Client: The target is the Sle1_107 protein from Streptomyces, with this sequence: MARFQIVTTDDQAHTEGEPSFAFQSLGHDSVRLTTYDHDGDYVVLRYEHGLELSIPEHRIKHIATTPAA

The starting antibody Fv, its heavy chain (HC) and light chain (LC) each numbered sequentially, is: VH: QVQLQESGPGLVKPSETLSLTCAVSGYSMNSGIAYGWIRQPPGKGLEWIGSIEVDGVRLYNPSLKSRVTISVDTSKNQFSLKLSSVTAADTAVYYCAGLDISYRDVDNWGQGTLVTVSS VL: QSVLTQPPSVSAAPGQKVTISCSGSSSIMSRLNISWYQQLPGTAPKKLIYDNSKRASGIPDRFSGSKSGTSATLGITGLQTGDEADYYCGTVSIASAAVFGGGTKLEIK

The two are predicted to dock like this:
Amino acid sequence: MARFQIVTTDDQAHTEGEPSFAFQSLGHDSVRLTTYDHDGDYVVLRYEHGLELSIPEHRIKHIATTPAA
Amino acid sequence: QVQLQESGPGLVKPSETLSLTCAVSGYSMNSGIAYGWIRQPPGKGLEWIGSIEVDGVRLYNPSLKSRVTISVDTSKNQFSLKLSSVTAADTAVYYCAGLDISYRDVDNWGQGTLVTVSS
Amino acid sequence: QSVLTQPPSVSAAPGQKVTISCSGSSSIMSRLNISWYQQLPGTAPKKLIYDNSKRASGIPDRFSGSKSGTSATLGITGLQTGDEADYYCGTVSIASAAVFGGGTKLEIK
Repeated sequence: MARFQIVTTDDQAHTEGEPSFAFQSLGHDSVRLTTYDHDGDYVVLRYEHGLELSIPEHRIKHIATTPAA
Repeated sequence: QVQLQESGPGLVKPSETLSLTCAVSGYSMNSGIAYGWIRQPPGKGLEWIGSIEVDGVRLYNPSLKSRVTISVDTSKNQFSLKLSSVTAADTAVYYCAGLDISYRDVDNWGQGTLVTVSS
Repeated sequence: QSVLTQPPSVSAAPGQKVTISCSGSSSIMSRLNISWYQQLPGTAPKKLIYDNSKRASGIPDRFSGSKSGTSATLGITGLQTGDEADYYCGTVSIASAAVFGGGTKLEIK
């Protein structure tokens, strides 16, 4: 059950709980997006194992949230 | 073709912030390349610090993430590194780099700049 | 420490050949391409091999690369004293996270 989805201005979506394969070179075959934070001019996507991806706020189209089921 | 050149102070005091800039020349920064910082302590191997794309999306080495800020300024064809709260363990040659996302390699390296952390 | 493992050193005489191995987990080696970098003493690394087996521009064909199973290999034939350097394997993920092996020192004796 996804609690949030972050959509960037290029229409890419980052959904809570979705696996990411972007960190394999760091020894993590697949990690899930767990939470996000606002940090200055950035939205920080936080994955399992302390992995992070930071997106500038001006590149965020919207953040959709749904209540936990 | 693409040329990368590091600049910044070669000596930094403990607890202060290491600050470097990389100038990109040859052609404009583009979205097919990520721009990164890689360091090498004297006599040791290569350690990736972090990368940034021209749209500002960035990723840091988890071991350093709390101390690292990488920024890009496409109007100046530059990207930068700030590493806060430095210690002697941060003494290293710092390379800026162009990372090819399609071939998944480090396509271009700067010549490197030694940063010494010493009181 | 590194997810890519290299021997710390190899040595050979001029004119001979040498191979340098780079080992990683099956997940890394099955999904990511391996590149090789030469670092001559006192210089920045330079790309030798990319996409597992393609030579970078200007690299002579006595340098070769391959990947099989959980291992990648850099081969150097016709060794010259100018080949004495540190050699790193590495890979870059889609998110632009890079990792390197620990490096292999090639000594020409």

Consultant: All the structures and binding outcomes we discuss come from computation, and none is measured.

Client: What happens in the first round, with HC D105S, LC R31K and LC A95G?

Consultant: The set is predicted to be helpful and becomes the running best. In CDR-L1, LC Lys31 keeps arginine's salt bridge to target Asp29 but lets go of Gln24. In CDR-L3, LC Gly95 only grazes target Ala22, where alanine rested, and LC Ser93 gains a hydrogen bond to target Ser25. HC position 105, in CDR-H3, has no lasting contact either way. No single mutation can take the credit.

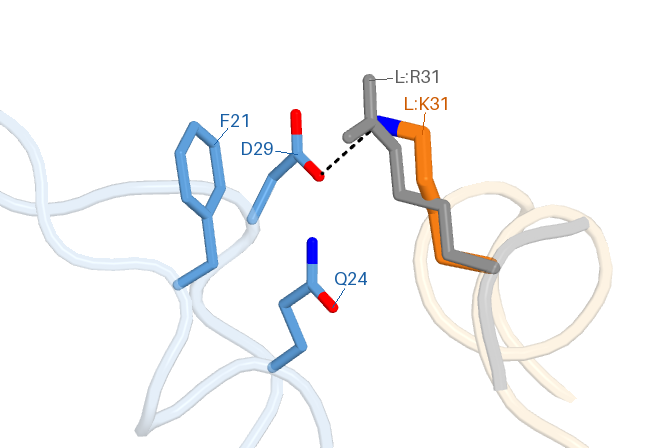
LC R31K near target Phe21, Gln24 and Asp29, with the old side chain gray, the new one orange and the target's residues blue. Each close-up shows one of several predicted models, with close polar atoms joined by dashes; the text follows the consensus of the predictions, so the two can differ.

Client: What about HC V57T, in CDR-H2?

Consultant: It is predicted to be harmless, with no real gain, so it is not kept. Valine lies against Leu53 and Ile55 on a target strand. Threonine, similar in shape but more polar, retains only Leu53, suggesting that the Ile55 contact is dispensable.

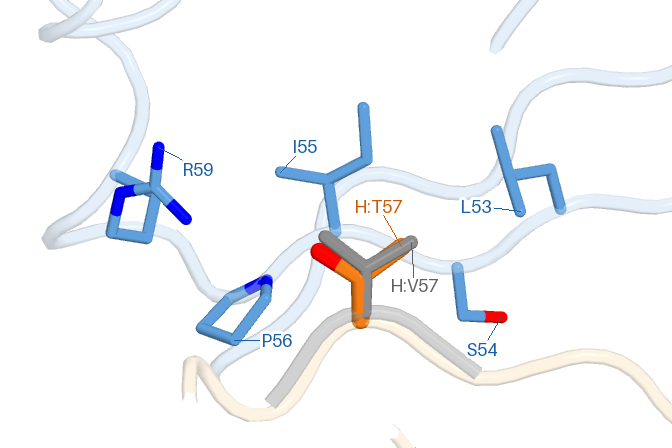
HC V57T beside target Leu53, Ile55 and Arg59.

Client: And LC N33S, in CDR-L1?

Consultant: The prediction is neutral, and the running best stands. Neither asparagine nor serine makes lasting contact with the target, which probably explains the indifference.

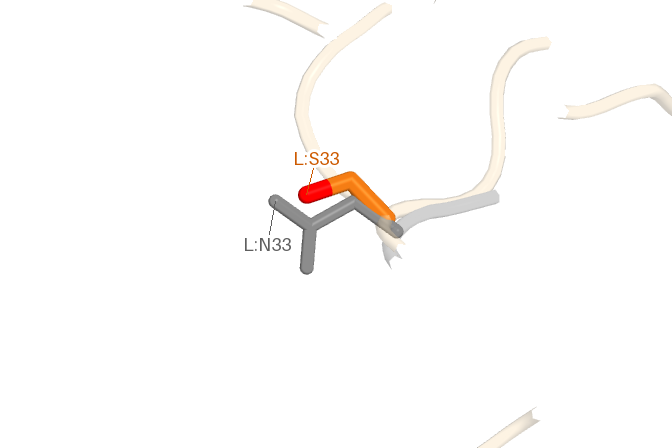
LC N33S, with no target residue close enough to be drawn.

Client: Suppose HC V57T is paired with LC A98L?

Consultant: That pair is predicted to be harmful and is dropped. HC Thr57 again keeps only target Leu53, while CDR-L3 position 98 merely brushes target Ser25 and Leu26 with either side chain. Since V57T alone was neutral, suspicion falls on the bulkier leucine, though the contacts don't show why.

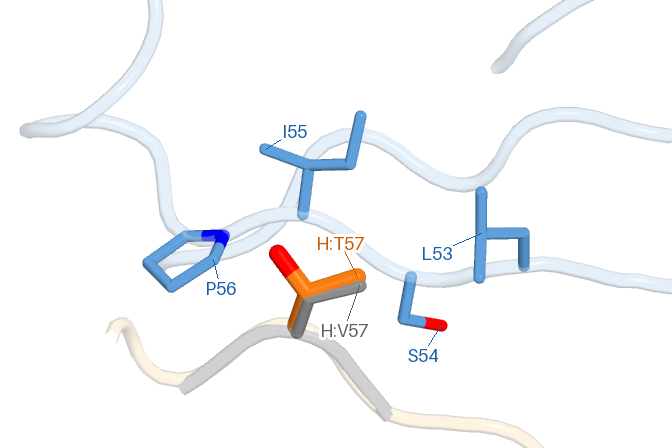
HC V57T near target Leu53, Ser54, Ile55 and Pro56.

Client: How do HC D55F, HC V57R and LC L32H fare?

Consultant: They are predicted to be very harmful, leaving no reliable binding arrangement. In the running best, HC Asp55 forms a salt bridge with target Arg59, HC Val57 meets Leu53 and Ile55, and LC Leu32 leans on Gln24 and Ser25. Removing the acid while adding a positive charge near target Arg59 could be costly, but the mutations can't be separated.

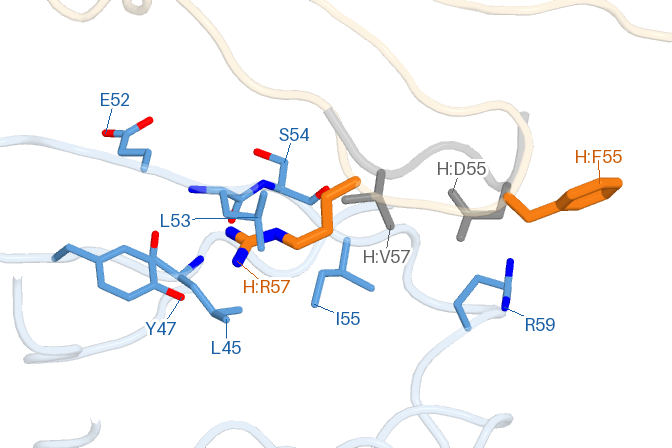
HC D55F and V57R, laid onto the earlier design's pose, near target Leu53, Ile55 and Arg59.

Client: What of HC D55E with HC L59R?

Consultant: This CDR-H2 pair is also predicted to be strongly harmful, and the antibody cannot be placed with confidence. Glutamate retains the charge that pairs with target Arg59, but reaches further. Arginine replaces a leucine nestled against target Phe23 and Leu53. A charge on that greasy patch is a plausible culprit, though either mutation could be responsible.

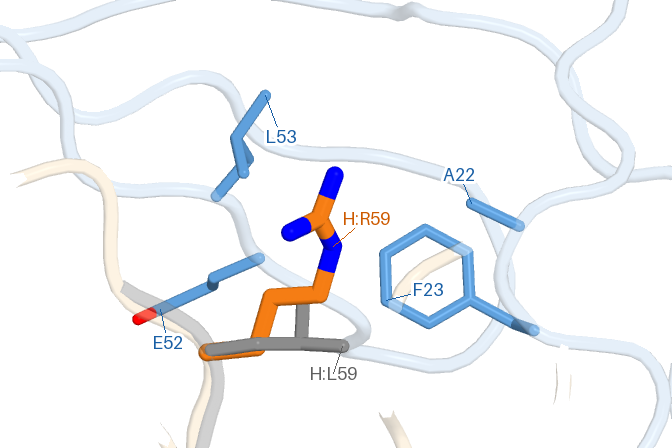
HC L59R near target Ala22, Phe23, Glu52 and Leu53.

Client: Next, LC S93P, LC G95S and LC V99F, all in CDR-L3?

Consultant: Their predicted effect is severely harmful, with no trustworthy complex. LC Ser93 normally hydrogen-bonds to target Ser25 and the Ala22 backbone, which proline cannot do. The other mutations add bulk where LC Gly95 skims target Ala22 and LC Val99 touches Ser25, so crowding may contribute too.

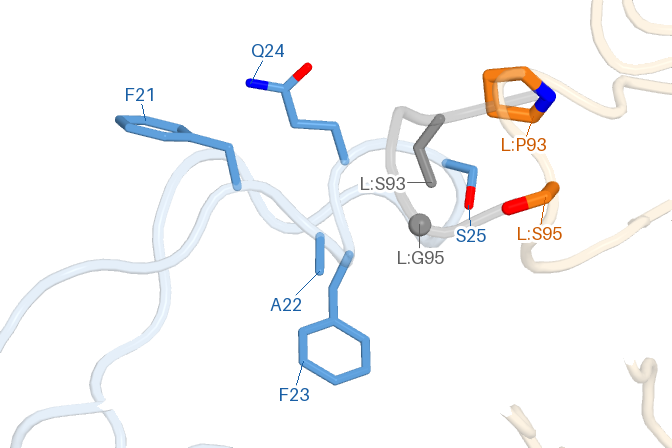
LC S93P and G95S beside target Phe21 through Ser25.

Client: And HC R58M with LC A97Q?

Consultant: Again the combination is predicted to be very harmful, and no dependable pose emerges. HC Arg58, in CDR-H2, hydrogen-bonds to target Tyr42 and pairs backbone to backbone with Ser54. LC Ala97, in CDR-L3, bonds to target Ser25 through its backbone and touches Leu26. Methionine lacks arginine's hydrogen-bonding tip and glutamine needs more room than alanine, so both sites may suffer.

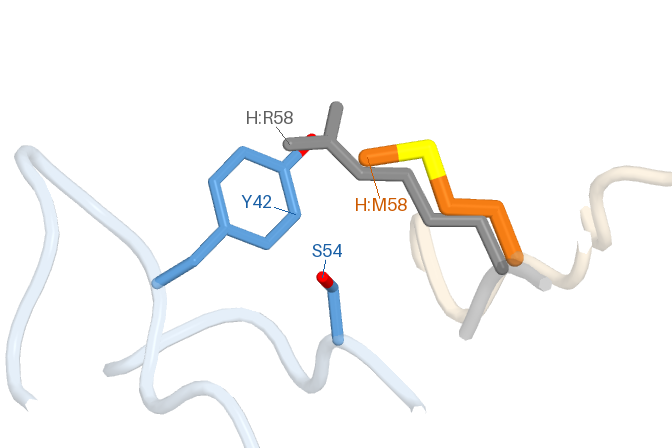
HC R58M beside target Tyr42 and Ser54.

Client: What does HC L59I do alone?

Consultant: It is predicted to be helpful, and it joins the running best. Leucine touches target Phe23 and Leu53, whereas isoleucine keeps only Phe23. The contacts don't explain the gain. Isoleucine branches nearer the backbone and favors extended conformations, so it may steady the stretch of CDR-H2 that pairs with the target strand.

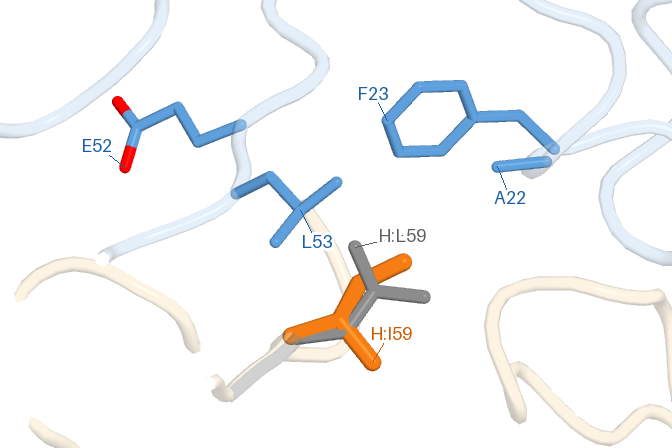
HC L59I near target Ala22, Phe23, Glu52 and Leu53.

Client: And HC I59Y at the same position?

Consultant: Tyrosine is predicted to be highly harmful, so isoleucine stays. The ring reaches target Ala22 and Leu53 as well as Phe23, but HC Val57 loses target Leu53 and HC Arg58 loses its hydrogen bond to Tyr42. The larger side chain seems to make room at its neighbors' expense.

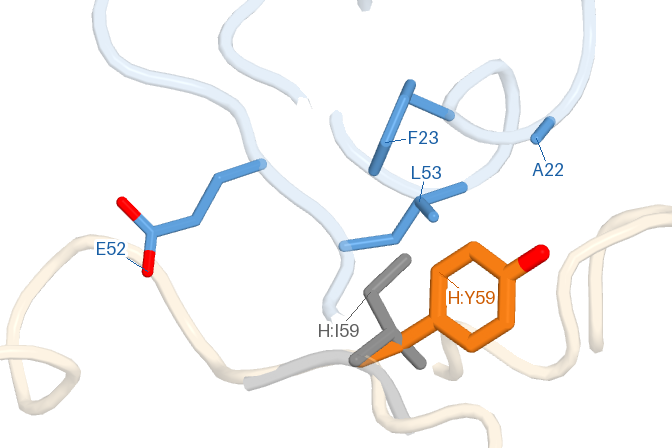
HC I59Y near target Ala22, Phe23, Glu52 and Leu53.

Client: What comes of HC V57T together with LC M29F?

Consultant: The pair is predicted to be helpful, and both are carried forward. HC Thr57 trades valine's contact with target Leu53 for a hydrogen bond to Arg59. LC position 29 has no lasting target contact before or after, though phenylalanine might reshape CDR-L1. LC Val99 gains target Leu26, while LC Leu32 loses Ser25 and LC Ser93 loses its hydrogen bond to that serine. V57T was neutral before HC Ile59 arrived, so the gain could reflect that new context, LC Phe29, or both.

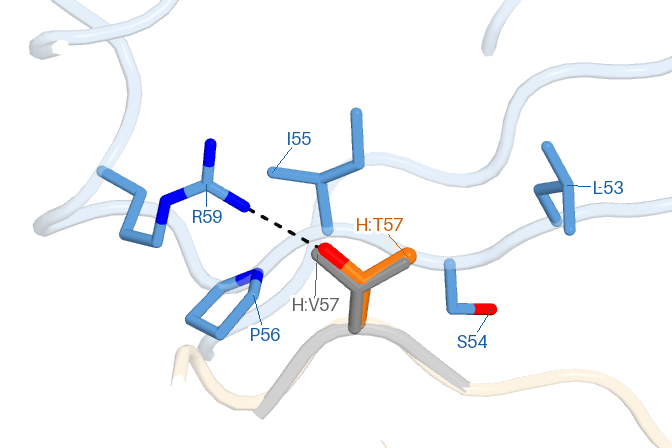
HC V57T near target Leu53, Ile55, Pro56 and Arg59.

Client: How about HC R58W, LC V92T and LC A97Q?

Consultant: These are predicted to be harmful and are discarded. HC Trp58 preserves the backbone pairing with target Ser54 and still lies against Tyr42, but the hydrogen bond to Tyr42 goes. LC Gln97 swaps alanine's bond to target Ser25 for bonds to the Ala22 and Phe23 backbone. LC position 92 hardly meets the target either way. In the framework, HC Tyr60 gains a bond to target Glu52, while HC Pro62 loses Leu26 and HC Lys65 loses its bond to Gly50. The new contacts apparently fail to repay the losses.

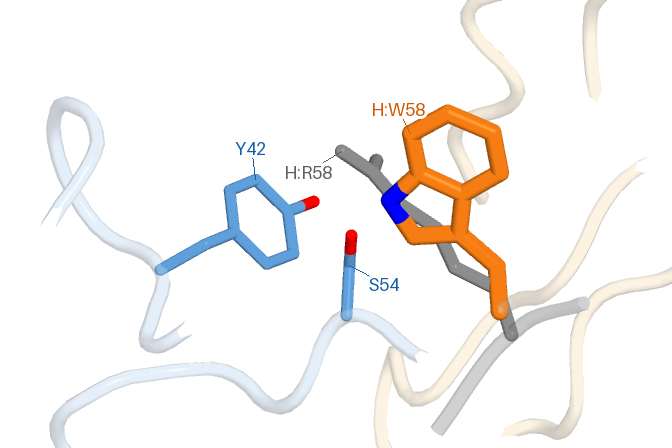
HC R58W beside target Tyr42 and Ser54.

Client: What is the result for LC S93T?

Consultant: It is predicted to be very harmful and is rejected. Threonine keeps the hydrogen bond to the target's Ala22 backbone, and its extra methyl comes with added contact to Ala22 and Gln24. However, LC Ile28 loses target Gln24 while picking up His28, and LC Val99 loses Leu26. I infer a snug site where even slight bulk displaces the neighbors.

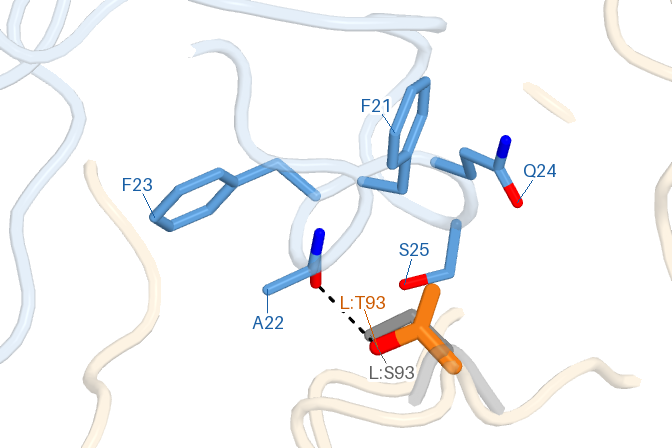
LC S93T beside target Phe21 through Ser25.

Client: And HC D55P?

Consultant: Proline is predicted to be harmful, so aspartate remains. It still touches target Arg59 but cannot form the salt bridge. The hydrogen bonds from HC Thr57 to target Arg59 and from HC Arg58 to Tyr42 also vanish, although LC Ser93 regains its bond to Ser25. Both the lost charge and a stiffer CDR-H2 backbone may matter.

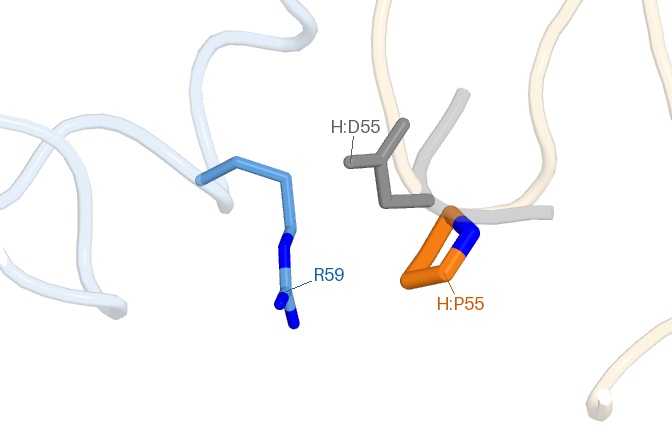
HC D55P beside target Arg59.

Client: What about HC G56S, LC L32Q and LC A97L?

Consultant: Together they are predicted to be severely harmful, and no convincing complex forms. In the running best, HC Gly56 skirts target Tyr42, Ser54 and Pro56, LC Leu32 rests on Gln24, and LC Ala97 meets Ser25 and Leu26. Two small residues grow and a hydrophobic one turns polar, and any of these could be at fault.

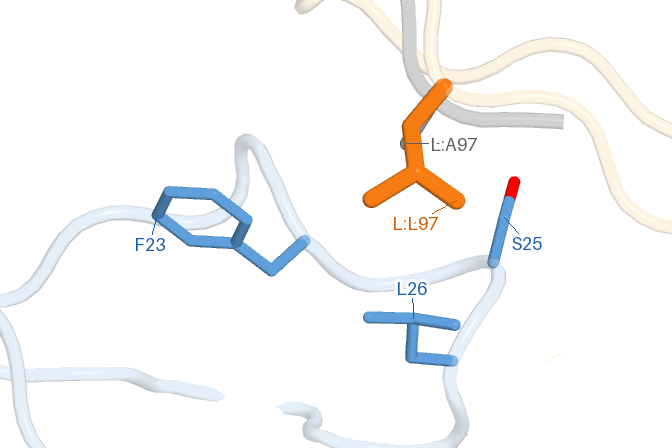
LC A97L near target Phe23, Ser25 and Leu26.

Client: How does LC G95E do?

Consultant: The mutation is predicted to be harmful and is left out. Where glycine only grazes target Ala22, glutamate presses against Ala22 and Leu53. Some contacts appear elsewhere, including a backbone bond from HC Gly56 to target Tyr42, but LC Ser93 loses Ser25. A charge beside nonpolar side chains probably costs more than the extra contact returns.

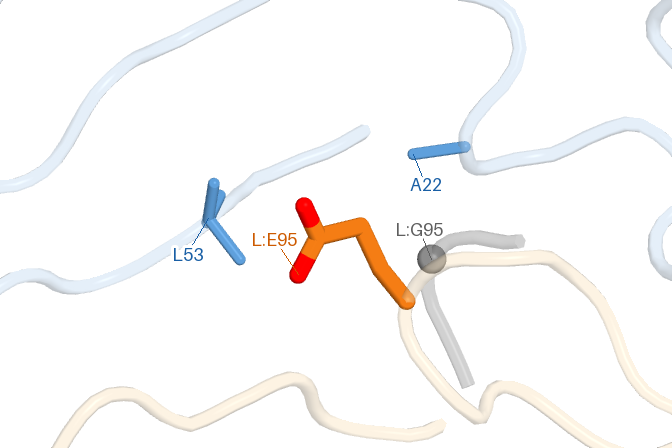
LC G95E near target Ala22 and Leu53.

Client: And HC R58Y with LC S93Y?

Consultant: The prediction is strongly harmful, so neither is kept. HC Tyr58 holds the backbone pairing with target Ser54 but lacks the hydrogen bond to Tyr42. LC Tyr93 abandons the bond to target Ala22 and lies against Phe21 and Phe23. The whole pose shifts, separating HC Ile59 from target Phe23 and HC Pro62 from Leu26, and breaking HC Thr57's bond to Arg59. Crowding at LC position 93 would fit the threonine result, but this round doesn't isolate it.

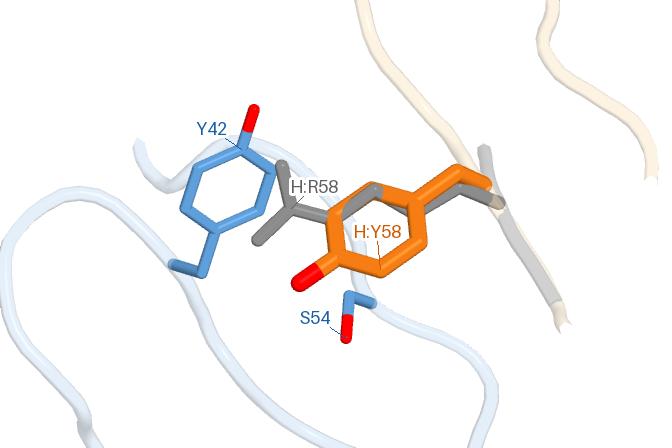
HC R58Y beside target Tyr42 and Ser54.

Client: What happens with LC L32S?

Consultant: It is predicted to be very harmful, and the running best is unchanged. Leucine rests against target Gln24, which the short serine scarcely reaches. LC Ser27 picks up target Asp29 and LC Lys31 picks up Gln24, but LC Ile28 loses Asp29 and LC Val99 loses Leu26. Leucine's nonpolar bulk appears to help seat the light chain on this short target helix.

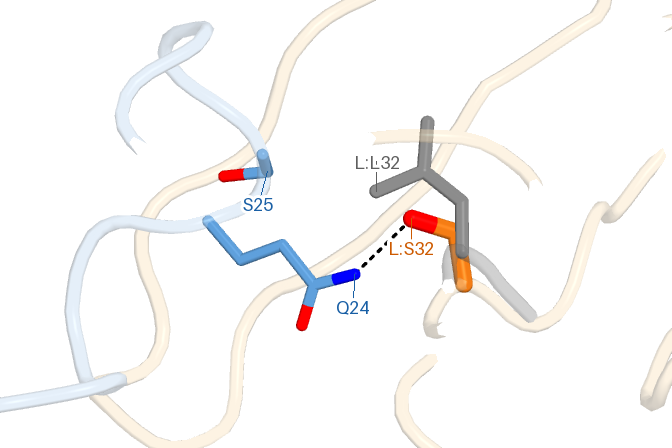
LC L32S near target Gln24 and Ser25.

Client: Which design is best overall?

Consultant: The one carrying HC V57T, L59I and D105S with LC M29F, R31K and A95G. It is predicted to be far better than the start, with a confidently modelled interface. Its sequence is: VH: QVQLQESGPGLVKPSETLSLTCAVSGYSMNSGIAYGWIRQPPGKGLEWIGSIEVDGTRIYNPSLKSRVTISVDTSKNQFSLKLSSVTAADTAVYYCAGLDISYRSVDNWGQGTLVTVSS VL: QSVLTQPPSVSAAPGQKVTISCSGSSSIFSKLNISWYQQLPGTAPKKLIYDNSKRASGIPDRFSGSKSGTSATLGITGLQTGDEADYYCGTVSIGSAAVFGGGTKLEIK

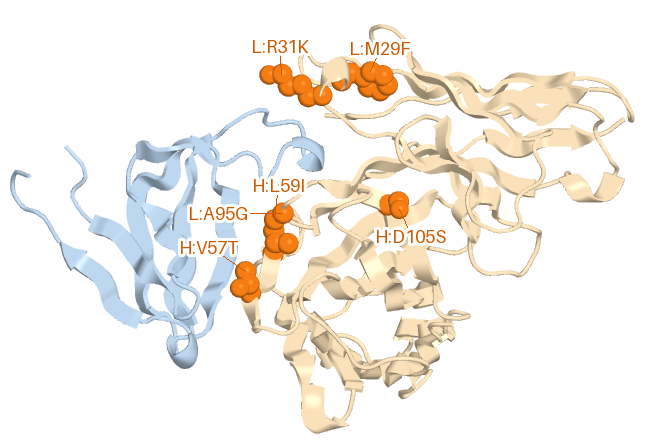
The whole final complex, with the target pale blue, the binder pale orange and the side chains that differ from the start as orange spheres.

Client: So what does this target want from a binder?

Consultant: The predictions favor a grip on two regions. Along the target's strands, HC Arg58 pairs with the Ser54 backbone and hydrogen-bonds to Tyr42, while framework HC Lys65 supplies a positive charge for Glu52. Nearby, target Arg59 is met by an acid, HC Asp55, and a small hydroxyl-bearing residue, HC Thr57.

Across the target's stretch from Ala22 to Asp29, the predictions favor close fit. Phe23 takes a compact hydrophobe, HC Ile59. Leu26 sits among HC Trp48 and Pro62 and LC Val3, Ala97 and Val99. Gln24 takes the nonpolar LC Leu32 and Ile28, and Asp29 takes the positive LC Lys31. Small residues suit CDR-L3, especially LC Ser93, bonded to the target's Ala22 backbone.

The clearest things to avoid are an aromatic ring at HC 59, extra bulk at LC 93, a small polar residue at LC 32, glutamate at LC 95 and proline in place of the acid at HC 55. Replacing HC Arg58 or LC Ala97 also looks risky, though only combinations test that. Several variants touch more of the target yet fare worse, so the predictions favor added contact only when the existing hydrogen bonds and packing survive.